A tryptophan in a surface loop, flanked by a leucine and a glutamate, marked the binding site on this MmcQ/YjbR family DNA-binding protein from Budviciaceae. The binder was an 87-residue miniprotein. All structures and effects on binding were computed by a predictive model, not measured.

Target sequence: MDKQDCIKYCLTQVGSVHDYQPLWEADRVKVGGKIFAILSDLNGRPCISLKCSPALAERLRDEYQDIIPGYHLNKALWNTLFLDGTLEGTLIKNMIDISYQEVRALLPAYVKKSLAAGESSKAIQ

Starting binder: MIKFSKASDKLKKADEKSTDGNLKPLIEVLKSMSSDEIYSDLSKLYSPEQLKEIAEDLESSLEDMDAGARIISLIIIGAIKEYLAKQ

Here is the predicted structure of the unmutated complex.
């Protein structure tokens, strides 16, 4: 998956919004105003930064050479995944899903209720 | 993940010397600059309206940053807000 594939997959998540931060030179995807994915380049390599539990973050870094601590991010919660290496698209999609759910879970209850209503509407469509 | 690749030579060079584990070169340069100097540098690239939005966005993103990135962001936010408050 390249960066555009990742953005497209992120945008399948209910309530996801894409923006661009010029000082970061990065595309971002948010839910309820909170970032769950950051798409950028690190030393010329395309990458995605994603959030997960501290235990899973450490395990992924140990298991995959293309997964590093989140670049300039809280290293306990964020990993950076290189997209030009050996990481399978299914792993990247799973990590996107995890990041979305981790961030969504921390949103205010009224926001989560709004997202749940959108899911019901999307499921009918 | 603030990048100064298109900033003034001073900030650009400090950014190039900085790494994920060592933002000290960039922090030292930013601390040596006045808020007016920082704003002047950024205003070459961004309008006042863009800089206001950038400052607000950086504030909302601080919780996701590591310590070094947070320090840099706070310096940038402070410079933008100080300049705009004088208008």

The binder's N-terminal loop and fourth helix met the target's Leu23 and Trp24, while two binder aspartates engaged a second target loop at His72 and Lys75. Below, mutated residues are the binder's and their contact partners the target's. Each variant was compared with the parent sequence, the best design up to that point.

## Variant 1: K3N, D66S

Lys3 lay against Trp24 and Glu25, and Asp66 formed a salt bridge with Lys75. The change seemed to hurt predicted binding. Both replacements kept their backbone-to-backbone hydrogen bonds, but Asn3 left Trp24 and Ser66 gave up the salt bridge, plausibly the costlier loss.

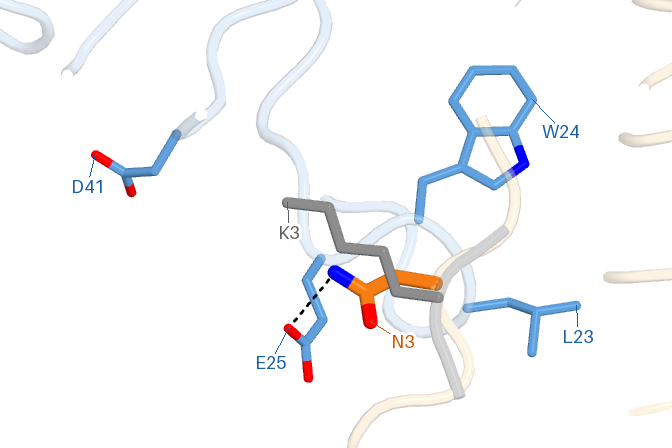
K3N beside target Leu23, Trp24 and Glu25, with the old side chain gray, the new one orange and target residues blue. The close-ups each come from a single predicted structure, whose polar contacts are dashed; the text goes by what most predictions agree on, which may be fewer bonds.

## Variant 2: D20S, D66S

Asp20 hydrogen-bonded to His72 and, like Asp66, paired with Lys75. The variant was flagged as probably looser than the parent sequence. Ser20 only grazed Tyr71, and neither serine paired with Lys75, suggesting that this lysine needed an acidic partner.

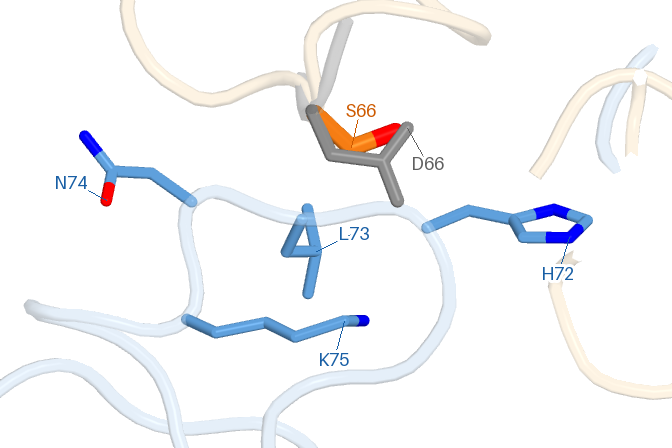
D66S with target His72, Leu73 and Lys75.

## Variant 3: K3N, Y46F

Lys3 touched Trp24 and Glu25, while Tyr46 rested on Pro22 and Leu23. Relative to the parent sequence, the variant was predicted to bind about the same, and it was not kept. Asn3 hydrogen-bonded to Glu25, and Phe46 preserved the ring's packing, so the hydroxyl appeared dispensable.

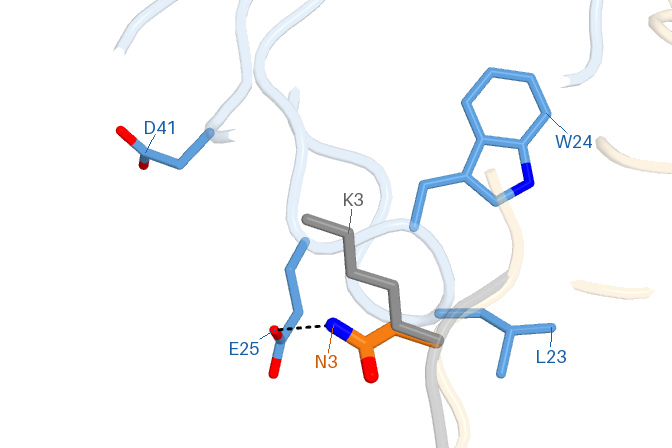
K3N with target Leu23, Trp24, Glu25 and Asp41.

## Variant 4: D20S, G21N, S61N

Asp20 engaged Tyr71, His72 and Lys75, Gly21 had no steady partner, and Ser61 touched Trp24. Following the mutations, the modelled complex was less stable. Ser20 retained only Tyr71, Asn21 found no lasting contact, and Asn61 merely brushed Trp24. Packing also thinned elsewhere, leaving no single mutation to blame.

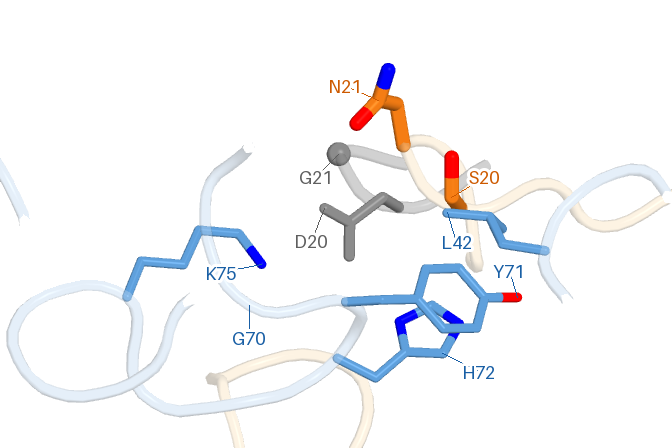
D20S and G21N with target Tyr71, His72 and Lys75.

## Variant 5: K6F, D20S, Y46F

Lys6 grazed Glu25, Asp20 held His72 and Lys75, and Tyr46 covered Pro22 and Leu23. With these mutations, the parent sequence was predicted to be far outperformed, and all three were carried forward. Phe46 kept its partners, but neither Phe6 nor Ser20 steadily touched the target. The binder's N-terminus shifted, bringing Met1 to Leu42 and Ser49, and Ile2 to Trp24. That rearrangement may have mattered, since contacts at the mutated positions did not explain the gain.

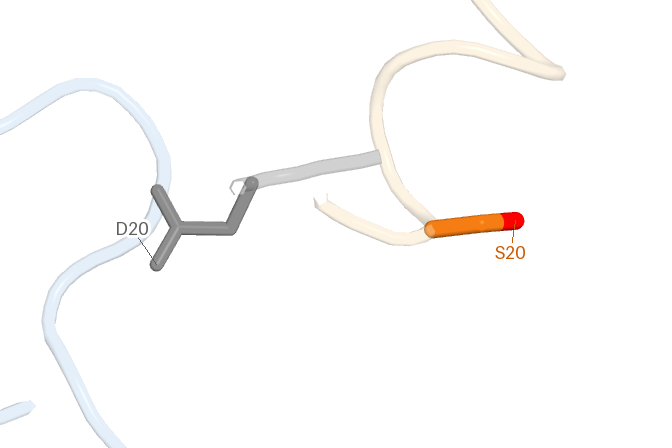
D20S, with the old binder laid onto the new pose and no target residue close enough to draw.

## Variant 6: S5H, I54T, L58W

Ser5 now hydrogen-bonded to the backbone of Leu23. In helix 4, Ile54 touched Leu23, and Leu58 touched Leu23 and Trp24. The change appeared to hurt predicted binding badly. His5 lost the backbone bonds, while Thr54 and Trp58 kept their partners. A loosened N-terminal loop or a poorer helix fit could have been responsible.

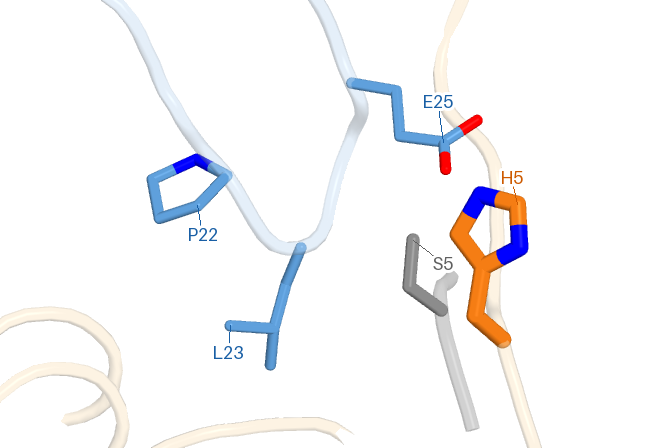
S5H with target Pro22, Leu23 and Glu25.

## Variant 7: I2L, K3N, L23N

Ile2 contacted Trp24, Leu73 and the Tyr71 backbone, Lys3 paired with Glu25, and the binder's own Leu23, in helix 2, rested on His72. The prediction flagged much looser binding than the parent sequence. Leu2 retained only Trp24, Asn3 traded the salt bridge for hydrogen bonds, and Asn23 scarcely reached His72. A poorer hold on the target's second loop was a likely cause.

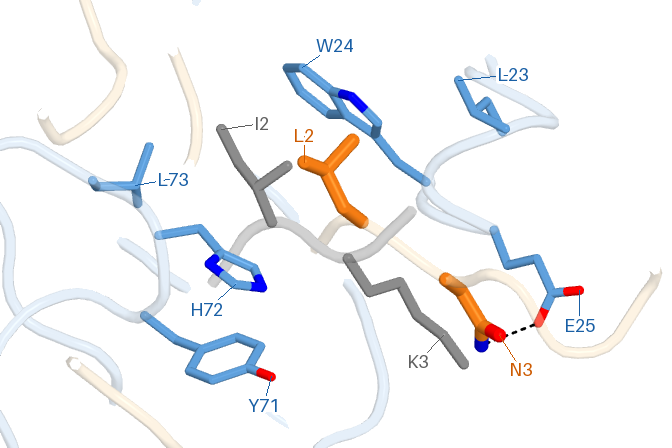
K3N and I2L with target Trp24, Glu25, Tyr71 and Leu73.

## Variant 8: S5N, L58P, D66E

Ser5 bonded to the Leu23 backbone, Leu58 covered Leu23 and Trp24, and Asp66 paired with Lys75. Relative to the parent sequence, the variant was expected to bind worse. Glu66 preserved the salt bridge, but Asn5 lost the backbone bonds and Pro58 left both hydrophobic partners. Proline may also have distorted helix 4.

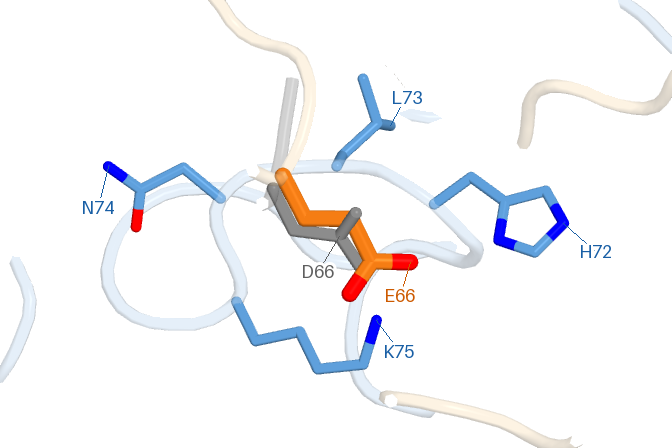
D66E with target His72, Asn74 and Lys75.

## Variant 9: K3E, I76V

Lys3 lay against Trp24 and paired with Glu25, while Ile76 in helix 5 grazed Leu23. After the mutations, the computed complex was far less stable. Glu3 made only glancing contacts, and Val76 remained peripheral. Repulsion from the target's Glu25 and Asp41 was plausible, although I76V was not tested separately.

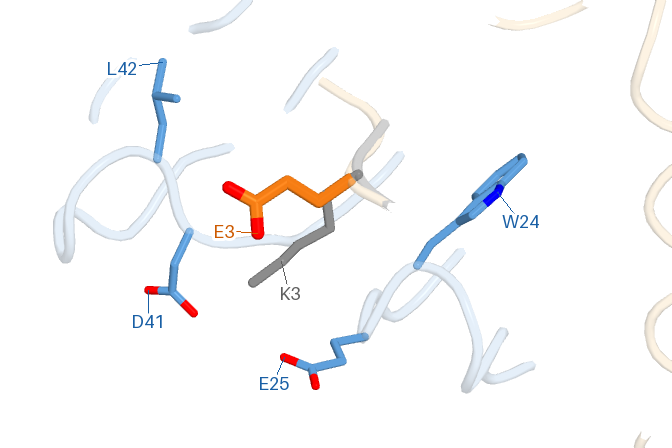
K3E with target Trp24, Glu25 and Asp41.

## Variant 10: F46W, M65R, I76R

Phe46 covered Pro22 and Leu23, Met65 touched Trp24, and Ile76 skimmed Leu23. Against this variant, the parent sequence remained by far the better predicted binder. Trp46 lost Pro22, Arg65 added a bond to the His72 backbone, and Arg76 gained nothing. The binder's Met1 and Ile2 lost backbone hydrogen bonds, suggesting that the added bulk or charge disturbed the wider fit.

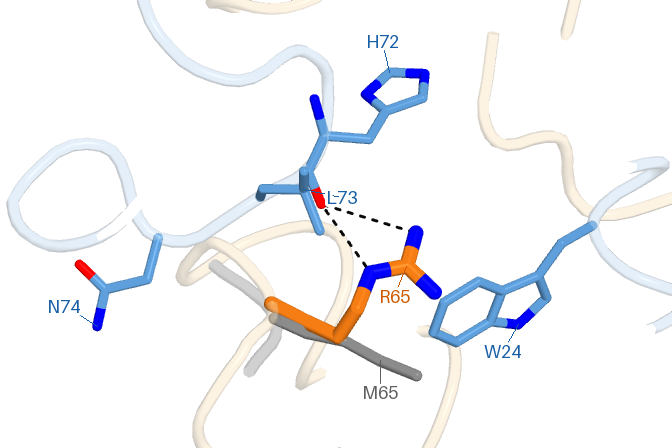
M65R with target Trp24, His72 and Leu73.

## Variant 11: K3A, S18N

Lys3 contacted Trp24 and Glu25, and loop residue Ser18 brushed His72. The change seemed to do little to predicted binding and was not kept. Ala3 and Asn18 made only faint contacts, so the salt bridge from position 3 appeared expendable.

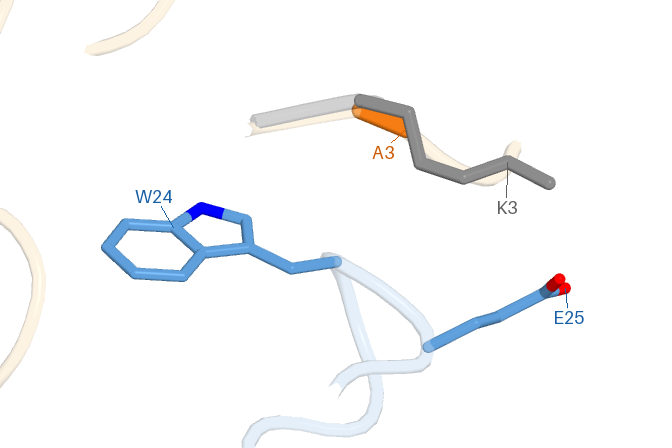
K3A with target Trp24 and Glu25.

## Variant 12: F46I, S61D, D66V

Phe46 rested on Pro22 and Leu23, Ser61 touched Trp24, and Asp66 paired with Lys75. The variant was flagged as probably far looser than the parent sequence. Ile46 kept both partners and Asp61 gained a salt bridge to Arg28, but Val66 could not pair with Lys75, and the binder's Ala69 left His72. Those losses may have outweighed the new ion pair.

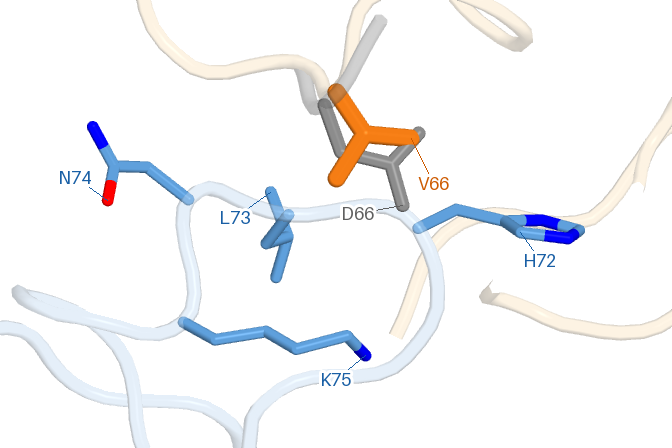
D66V with target His72, Leu73 and Lys75.

## Variant 13: I2F, T19G

Ile2 contacted Trp24, Leu73 and the Tyr71 backbone, while loop residue Thr19 only skirted the target. Relative to the parent sequence, predicted binding was about equal, and neither mutation was kept. Phe2 retained the packing and moved its backbone bond to His72, and Gly19 stayed marginal. Position 2 apparently had room for a nonpolar ring.

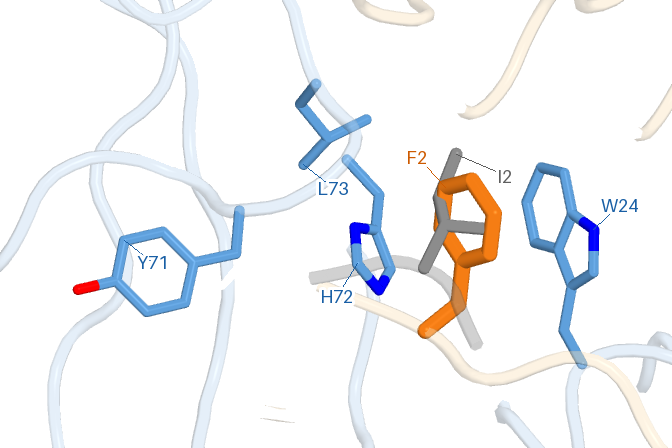
I2F with target Trp24, Tyr71, His72 and Leu73.

## Variant 14: F4A, A69Y

Phe4 lay on Leu23, and Ala69 in helix 5 on His72. Following the mutations, the modelled complex was much less stable. Both contacts survived, offering no clear explanation. Lost hydrophobic surface at position 4 or crowding at position 69 remained possible.

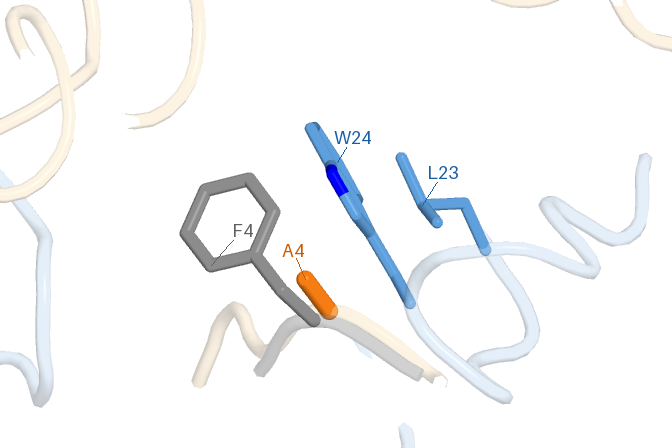
F4A with target Leu23 and Trp24.

## Variant 15: S5K, S61N

Ser5 hydrogen-bonded to Leu23 and Glu25, and Ser61 touched Trp24. With this pair, the parent sequence was predicted to be outperformed, and both mutations were carried forward. Lys5 kept a backbone bond to Leu23 and took over the Glu25 salt bridge from the binder's Lys3, while Asn61 still touched Trp24. A better-placed positive charge was a likely, though unisolated, cause.

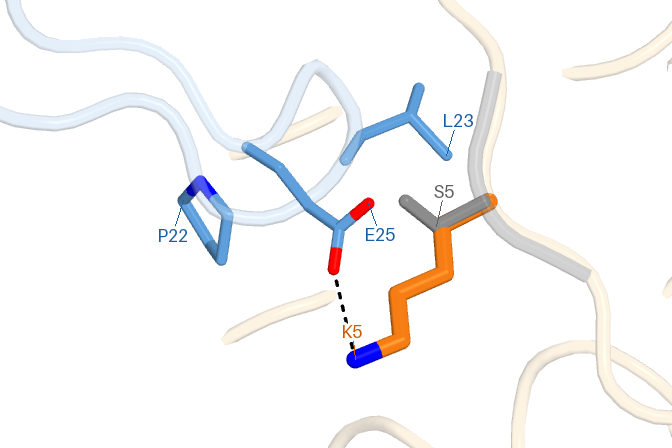
S5K with target Pro22, Leu23 and Glu25.

## Variant 16: I2Y, E63F

Ile2 held Trp24, Leu73 and the Tyr71 backbone, and Glu63 in helix 4 paired with Lys34. The change seemed to hurt predicted binding severely. Tyr2 kept the packing but bonded to His72 instead of Tyr71, and Phe63 had no steady partner. Either the lost salt bridge or a hydroxyl in nonpolar surroundings could have been costly.

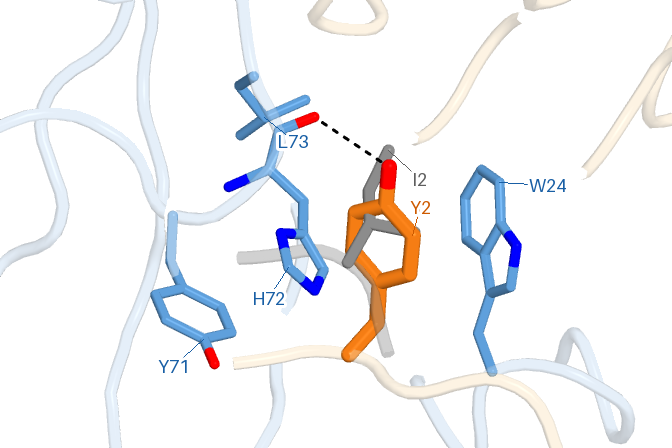
I2Y with target Trp24, Tyr71, His72 and Leu73.

## Variant 17: I2V, D64L

Ile2 touched Trp24 and Leu73, while Asp64 in helix 4 paired with Lys51 and lay against Trp78. The variant was flagged as probably tighter than the parent sequence, and both mutations were kept. Val2 preserved the isoleucine's contacts. Leu64 gave up the salt bridge, kept a backbone bond to Asn74, and nestled against Ile35, Leu73 and Trp78. This hydrophobic patch probably suited leucine better, although I2V may have contributed.

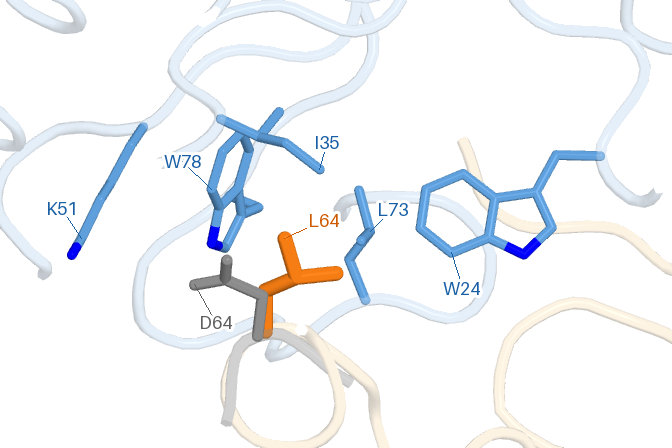
D64L with target Ile35, Lys51, Leu73 and Trp78.

## What the target favored

Variant 17 was the best design overall, predicted to bind far better than the start. It carried I2V, S5K, K6F, D20S, Y46F, S61N and D64L.

Final binder: MVKFKFASDKLKKADEKSTSGNLKPLIEVLKSMSSDEIYSDLSKLFSPEQLKEIAEDLESNLELMDAGARIISLIIIGAIKEYLAKQ

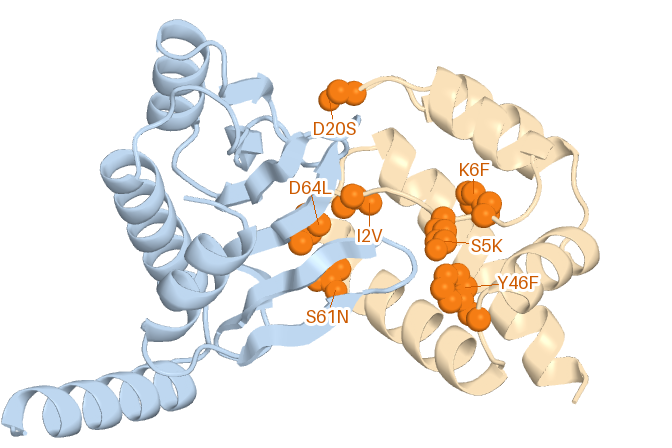
The final complex, with the target pale blue, the binder pale orange and side chains that differ from the start as orange spheres.

The predictions favored nonpolar cover for the target's Pro22, Leu23 and Trp24, supplied by binder Val2, Phe4, Phe46, Ile54, Leu58 and Met65. They also favored Leu64 against the target's Trp78 patch, and binder Leu23 and a small Ala69 against His72. Backbone hydrogen bonds from binder positions 1, 2, 5, 64 and 66 anchored this packing. Around it, binder Lys5, Asp57, Glu63 and Asp66 complemented target Glu25, Arg28, Lys34 and Lys75, respectively.

Because mutations always came in groups, individual warnings remained inferences. The predictions disfavored variants that placed an acid at binder position 3, removed one from 63 or 66, put proline or tryptophan at 58, shrank Phe4, enlarged Ala69, or made positions 23 or 54 polar.